Mutating a minibinder against an NTF2 family protein

The binder covered an alanine-rich helix on its target, a nuclear transport factor 2 family protein from Actinomycetes. Charged side chains broke up the small nonpolar ones along this surface, and the binder's tail reached toward the neighbouring strands. The structures were modelled, so every effect on binding described here is a prediction.

Target sequence: MNPNAPAPAASARMAEIHQLYHLQSHLIDGGRAAEWAATFTADGSFTSPTYPAPVTGTAALTAFAERFAAGCAADGVVRRHVVSNVALTGDDGAGTVRVEAYLQIVATPAGGTPHTERFTTLTDRLVHDGSGWRIAARVVRRDGTPAGPQA

Starting binder, 81 residues: DYRIFVIEVNGRRVAVVIREDENGRLRFTFYIRRDSGKISREERRAIERAARRIASLLASRSGSSSRYEIRFYYYNPDDDQ

Here is the predicted structure of the unmutated complex.
Amino acid sequence: MNPNAPAPAASARMAEIHQLYHLQSHLIDGGRAAEWAATFTADGSFTSPTYPAPVTGTAALTAFAERFAAGCAADGVVRRHVVSNVALTGDDGAGTVRVEAYLQIVATPAGGTPHTERFTTLTDRLVHDGSGWRIAARVVRRDGTPAGPQA
Amino acid sequence: DYRIFVIEVNGRRVAVVIREDENGRLRFTFYIRRDSGKISREERRAIERAARRIASLLASRSGSSSRYEIRFYYYNPDDDQ
Repeated sequence: MNPNAPAPAASARMAEIHQLYHLQSHLIDGGRAAEWAATFTADGSFTSPTYPAPVTGTAALTAFAERFAAGCAADGVVRRHVVSNVALTGDDGAGTVRVEAYLQIVATPAGGTPHTERFTTLTDRLVHDGSGWRIAARVVRRDGTPAGPQA
Repeated sequence: DYRIFVIEVNGRRVAVVIREDENGRLRFTFYIRRDSGKISREERRAIERAARRIASLLASRSGSSSRYEIRFYYYNPDDDQ
């Protein structure tokens, strides 16, 4: 074995994807709304069967992250996006991949103790633009929500 | 860039997001929990006075009158996570 051989391309790709997900949580939890929106493509979308409408594009994504921060401040609650179980589950061979992950929202009310407020799954389509991975489409599904009428 | 802080109006916590555009115009967005009900006329006046005061303080830094707009957003935490 050559100890100085570069890591295989698949391992380097997963390291970059893990970094994207780790950073993304710090951005939204830290109130860095525009930087959070930039983890998506310019026309990227964030949809969920439990939300009334998709959030699409940089301006709408920035506003979403701002609303999250404002709501936490108004509620007096620290919320953290805890992403785990990040797995590459599809690859079209042309710069687009499918990633699945778990996402917890852990909430700590002022003077209180932390608890899991929401447990969700992420199904993401990622694209590479030559400089890095970005999310083109995210679908969030919340545990405990009936799936039938929301198709 | 933007800034967030919390004010209290008649015992109600209200988050304020302040954003400045490239022309120096300020936007105040007041976030109110949907389940706490609509703000009263009195609460609205208090919020408008607070926004005017903040805009005036920021404008004194630049030596110009402040231009601003006020928006209200009634949020549901379950929809904005």

Each mutant was made from the best design so far and compared with it. All mutations were in the binder.

The first mutant, p.Val14Ile, altered a second-strand residue with no steady target contact. It scored about the same as the starting design and was not kept. Isoleucine made no steady contact either.

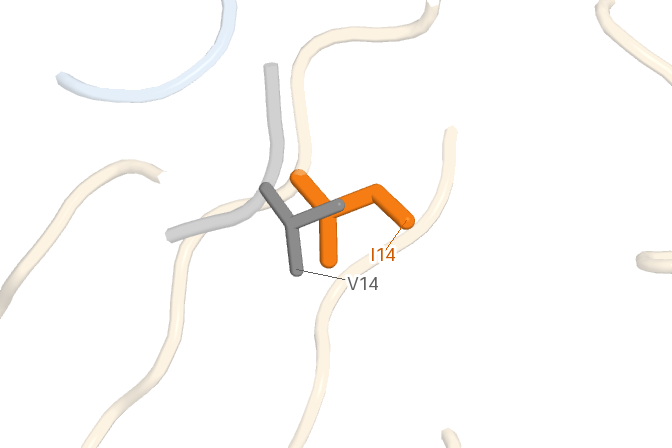
The p.Val14Ile site, with no target residue near enough to draw; close-ups show old side chains in gray, new ones in orange and target residues in blue. Here and below, any dashes link polar atoms that lie close in one sampled model; the text follows the consensus of the predictions, so the two can differ.

In p.Tyr73Asp, the fourth strand gave up a tyrosine that packed and hydrogen-bonded against target Arg67. The modelled interaction got stronger, and this became the best design so far. Aspartate only grazed Arg67, so a new salt bridge was not the explanation. Removing the ring may have let the sheet settle differently: some contacts disappeared, while binder Val6 reached target Ala74, and binder Val17 and Tyr31 engaged target Glu66.

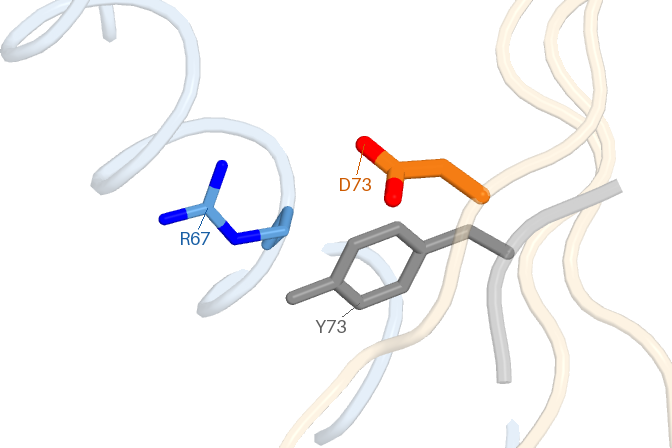
The p.Tyr73Asp mutation beside target Arg67.

Next, p.Arg19His + p.Tyr31His replaced an arginine salt-bridged to target Glu66 and a tyrosine that hydrogen-bonded to Glu66 and lay against target Arg67 and Ala70. The pair scored below the best design so far. His19 offered Glu66 only a hydrogen bond, and His31 no longer reached it. Shorter, mostly neutral side chains probably suited that carboxylate less well.

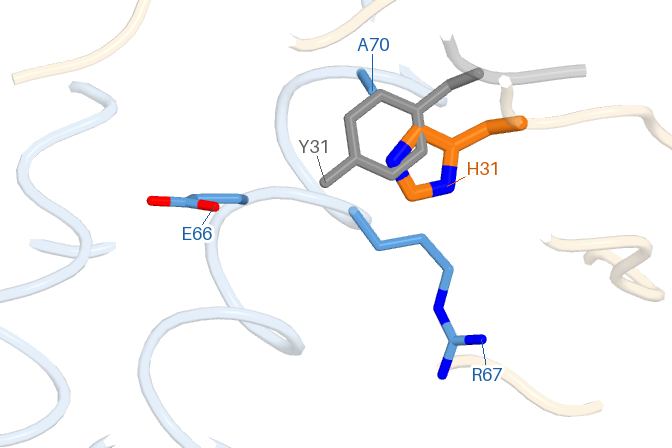
The p.Tyr31His mutation with target Glu66, Arg67 and Ala70.

The mutant p.Arg13Glu + p.Val17Ile changed an arginine hydrogen-bonded to the backbone of target Ala73 and Ala74, and a valine resting on target Glu66. A large predicted loss followed. The binder could not be placed reliably, leaving no new contacts to interpret.

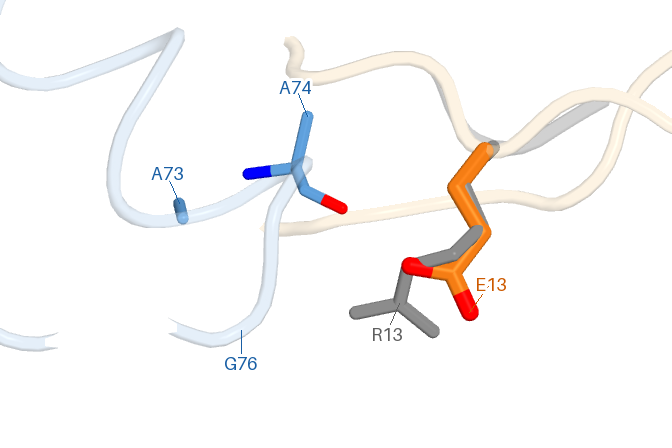
The p.Arg13Glu mutation near target Ala73, Ala74 and Gly76.

In p.Tyr31Asp + p.Tyr75Asp + p.Pro77Trp + p.Asp80Tyr, both original tyrosines lay on the target helix, with Tyr75 spanning target Arg67 to Asp75. Binder Pro77 made a backbone hydrogen bond to target Arg118, and binder Asp80 bonded to target Ser48, Thr50 and Arg142. The mutant scored far below the best design so far and had no dependable pose. Lost aromatic packing and a bulkier tail were both plausible causes.

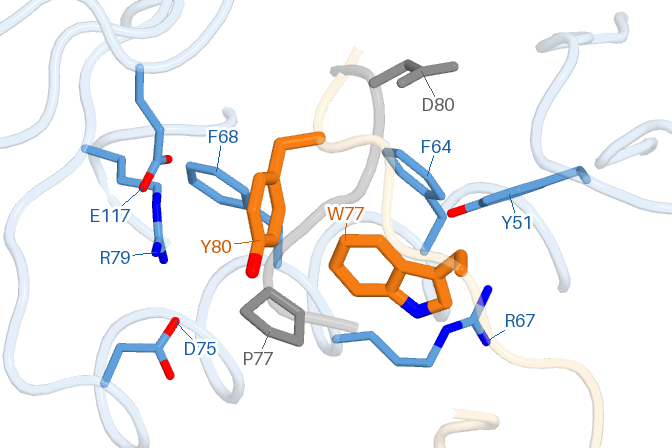
The p.Asp80Tyr and p.Pro77Trp mutations among target Tyr51, Phe64, Arg67, Phe68, Asp75, Arg79 and Glu117.

The combination p.Ala15Lys + p.Arg33Leu + p.Asp73Glu + p.Asp78Asn involved, respectively, packing on target Ala70, a salt bridge to target Asp75, a glancing contact with target Arg67, and salt bridges to target Arg118 and Arg142. It was predicted to diminish binding sharply, and its placement was uncertain. Removing charge partners while putting a long lysine against the helix could have accounted for this, though no single cause was isolated.

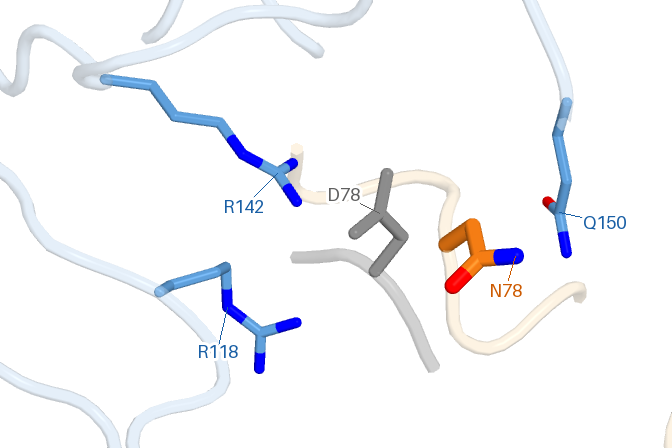
The p.Asp78Asn mutation, overlaid on the earlier design's pose, with target Arg118, Arg142 and Gln150.

Then p.Arg13Glu was tried alone, replacing the arginine bonded to the backbone of target Ala73 and Ala74. The modelled interaction became much weaker, again without a trustworthy pose, so this mutation was enough to explain the earlier pair's loss. The end of a helix exposes carbonyl oxygens and carries partial negative charge, which likely favored arginine and repelled glutamate.

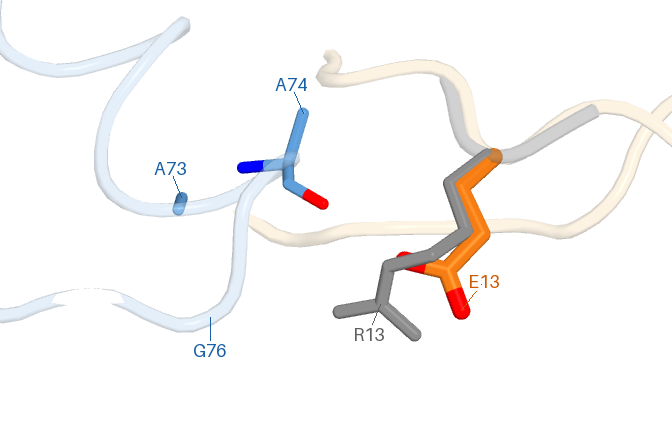
The p.Arg13Glu mutation beside target Ala73, Ala74 and Gly76.

With p.Ala15Val, a second-strand methyl group resting on target Ala70 became a branched side chain. The predicted loss was large. Valine touched both Ala70 and Ala74, but binder Val6 and Val17 lost helix contacts and binder Arg13 lost its bond to target Ala73. The added bulk probably propped the sheet away from the helix.

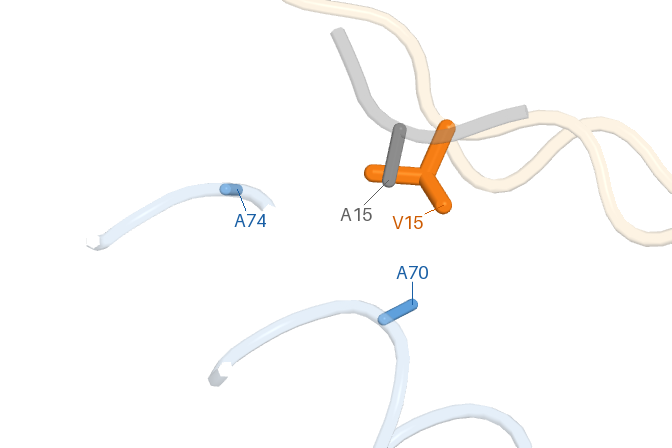
The p.Ala15Val mutation facing target Ala70 and Ala74.

The mutant p.Arg19Lys + p.Arg33Lys + p.Ser62Ala + p.Pro77Gly changed the arginines paired with target Glu66 and Asp75, a helical serine without steady target contact, and the proline whose backbone bonded to target Arg118. It scored above the best design so far, and all four mutations were carried forward. Both lysines preserved the salt bridges, Lys19 also packed on Glu66, Ala62 stayed off the interface, and Gly77 scarcely met Arg118. Better packing, a freer tail or alanine's preference for helices might each have contributed.

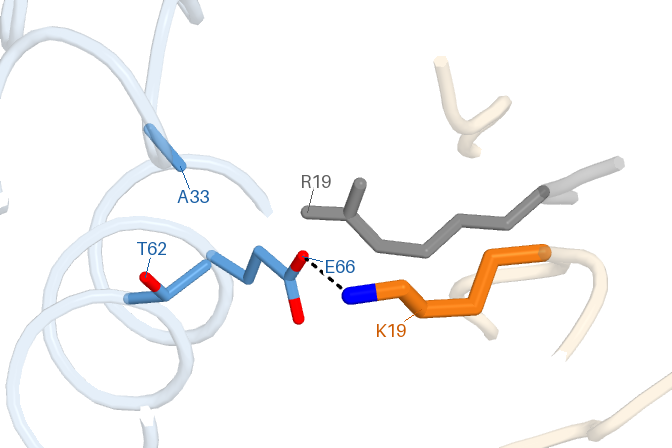
The p.Arg19Lys mutation with target Ala33, Thr62 and Glu66.

In p.Lys33Leu + p.Gln81Leu, the old lysine paired with target Asp75 and the terminal glutamine lay on target Leu103. This brought a predicted loss. Leu81 nestled among target Ile28, Trp36, Phe46, Phe64 and Phe68, while Leu33 had no steady partner. The new hydrophobic contacts apparently did not make up for the missing salt bridge, although the two effects were not separated.

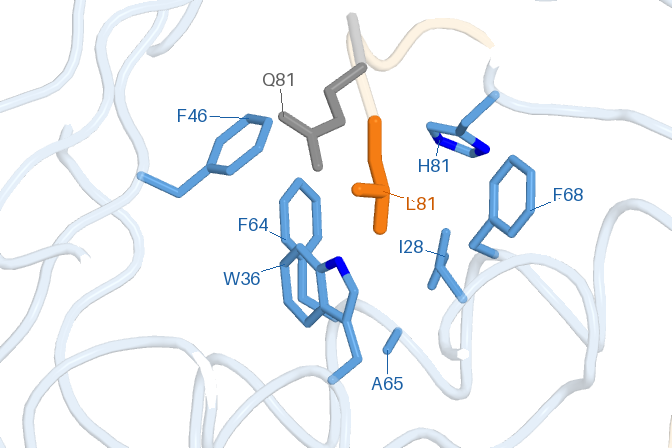
The p.Gln81Leu mutation among target Ile28, Trp36, Phe46, Phe64, Ala65, Phe68 and His81.

The pair p.Arg13Phe + p.Asp80Ile replaced the arginine at the end of the target helix and an aspartate bonded to target Ser48 and Arg142. The modelled interaction weakened. Phe13 lay on target Ala74 without the backbone hydrogen bonds, and Ile80 shifted to target Arg67, Phe68 and Arg118. At both sites, nonpolar packing seemed a poor substitute for polar bonds.

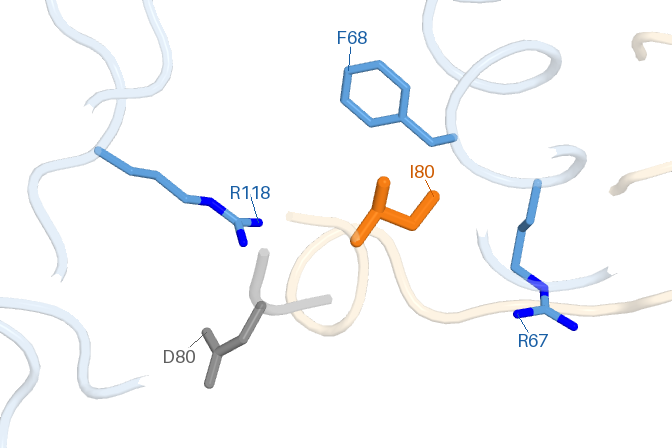
The p.Asp80Ile mutation with target Arg67, Phe68 and Arg118, the old binder overlaid on the new pose.

For p.Ala15Gly + p.Glu20Arg, the original alanine rested on target Ala70 and the glutamate had no steady target contact. The pair was predicted to boost binding and became the best design so far. Gly15 only brushed the helix and Arg20 stayed clear of the target, but binder Val6 and Val17 regained their packing on target Ala74 and Glu66, and binder Asp80 paired with target Arg67. Glycine may have allowed a closer approach, consistent with the valine result, though Arg20 could also have helped.

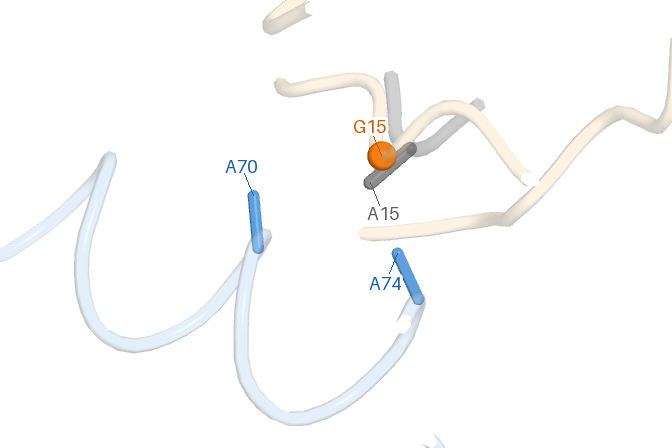
The p.Ala15Gly mutation opposite target Ala70 and Ala74.

The single mutation p.Lys19Tyr replaced the lysine that packed on target Glu66 and formed a salt bridge with it. The mutant scored far below the best design so far. Tyrosine hardly reached Glu66, and although binder Tyr31 picked up contacts there, binder Tyr2 and Ile4 each lost one elsewhere. As with histidine, the result suggested that position 19 needed a positive charge.

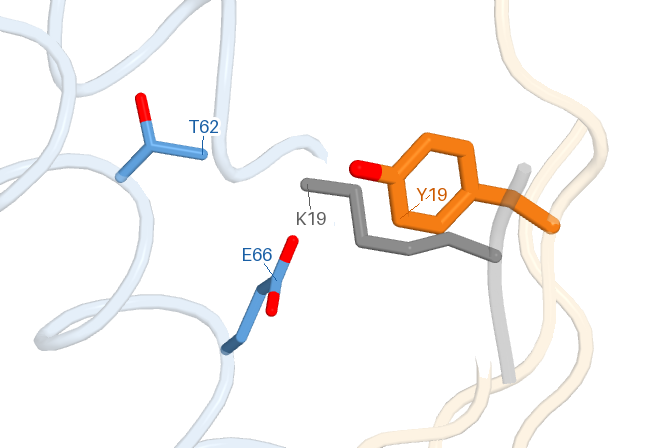
The p.Lys19Tyr mutation near target Thr62 and Glu66.

In p.Asp1Asn + p.Leu57Ala, neither the N-terminal aspartate nor the helical leucine had a steady target contact. Predicted binding was essentially unchanged, and the pair was set aside. The replacements also stayed off the interface.

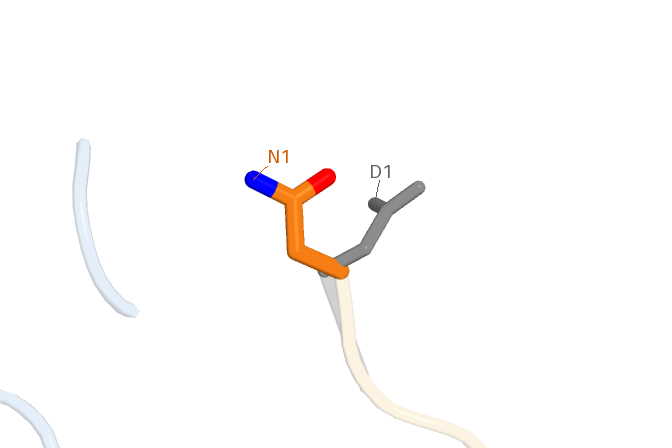
The p.Asp1Asn site, with no target residue close enough to show.

The mutant p.Tyr31Asp + p.Gly77Gln + p.Asp78Arg + p.Asp80Met altered a tyrosine lying on target Arg67, a glycine grazing target Arg118, and aspartates paired with target Arg142 and Arg67. The outcome was a large predicted loss. Asp31 still touched Arg67, Gln77 bonded to Arg142, and Met80 packed widely, including on target Phe68 and Ile105. However, both tail salt bridges were gone, and Arg78 sat near the like charge of target Arg79 while pairing with target Asp75 in place of binder Lys33. Disrupted charge pairing may have outweighed the added packing.

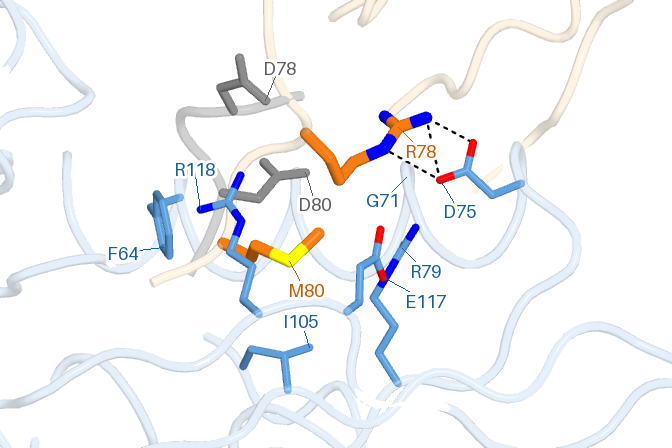
The p.Asp80Met and p.Asp78Arg mutations with target Phe64, Gly71, Asp75, Arg79, Ile105, Glu117 and Arg118.

With p.Val16Ile, a second-strand residue that only skimmed target Ala70 grew by one carbon. It scored level with the best design so far and was not adopted. Isoleucine was just as peripheral.

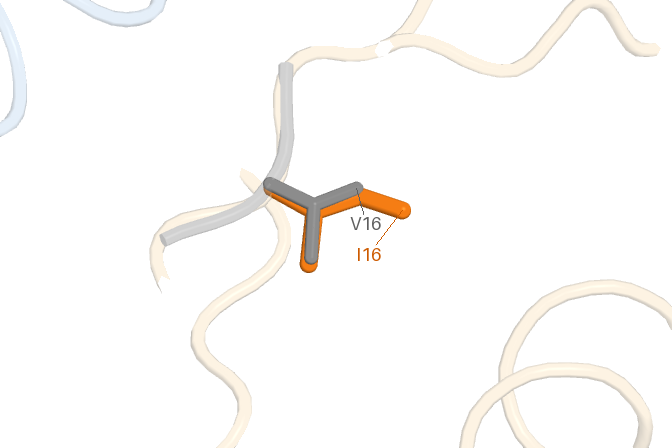
The p.Val16Ile site, with no target residue within drawing range.

The pair p.Glu8Thr + p.Val14Ile changed a glutamate without steady target contact and a valine now brushing target Ala74. The modelled interaction held steady, and neither mutation was kept. Both replacements stayed marginal, and added packing of binder Asp78 on target Arg142 made no evident difference.

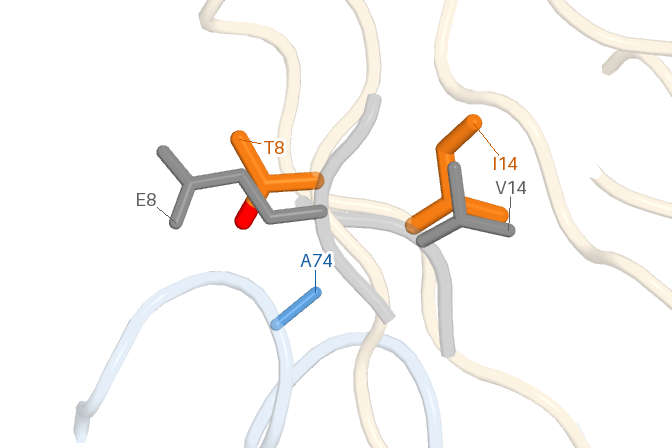
The p.Val14Ile and p.Glu8Thr mutations with target Ala74.

In p.Tyr2Thr + p.Val6Thr + p.Val16Ala + p.Tyr31Asn, binder Tyr2 had hydrogen-bonded to the backbone of target Gly31 and packed on target Ala33 and Glu66. Binder Val6 had covered target Ala73 and Ala74, Val16 had skimmed target Ala70, and Tyr31 had lain on target Arg67. Predicted binding fell steeply. Thr2 retained only a faint contact with Glu66 and Thr6 lost Ala74, while Ala16 and Asn31 kept their predecessors' contacts. The thinner coverage at positions 2 and 6 was a plausible cause, but was not isolated.

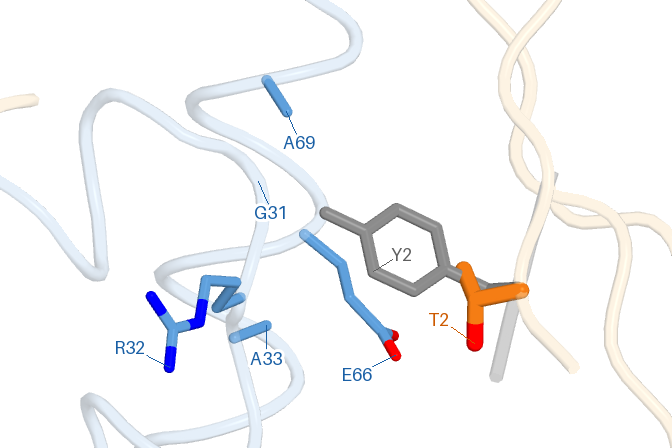
The p.Tyr2Thr mutation with target Gly31, Arg32, Ala33, Glu66 and Ala69.

The best design overall carried p.Ala15Gly + p.Arg19Lys + p.Glu20Arg + p.Arg33Lys + p.Ser62Ala + p.Tyr73Asp + p.Pro77Gly. It scored far above the start, with a confidently predicted interface.

Final binder: DYRIFVIEVNGRRVGVVIKRDENGRLRFTFYIKRDSGKISREERRAIERAARRIASLLASRAGSSSRYEIRFDYYNGDDDQ

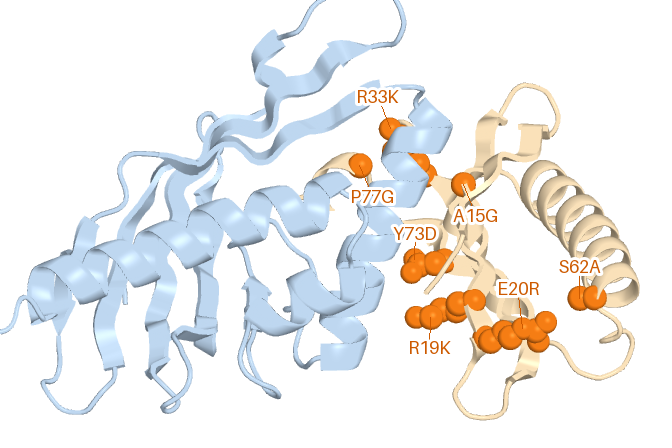
The final complex, with the target in pale blue, the binder in pale orange and side chains that differ from the start as orange spheres.

The predictions favored a sheet lying close against the target's alanines, with nonpolar Ile4 and Val6, very little bulk at binder position 15, and aspartate over tyrosine at 73. Around that patch, they favored binder Arg13 at the helix end and positive side chains at binder positions 19 and 33 for target Glu66 and Asp75. Binder Tyr2 covered target Gly31 and Ala33, while binder Tyr31 and Tyr75 packed on target Arg67. An acidic tail, with Asp78 and Asp80, met target Arg142 and Arg67. Support for those tyrosines and the tail was less direct, since they were only changed in combination. The changes to avoid, on these predictions, were enlarging position 15, making position 13 acidic, and trading charge pairs for hydrophobic packing, even where the new side chain touched more of the target.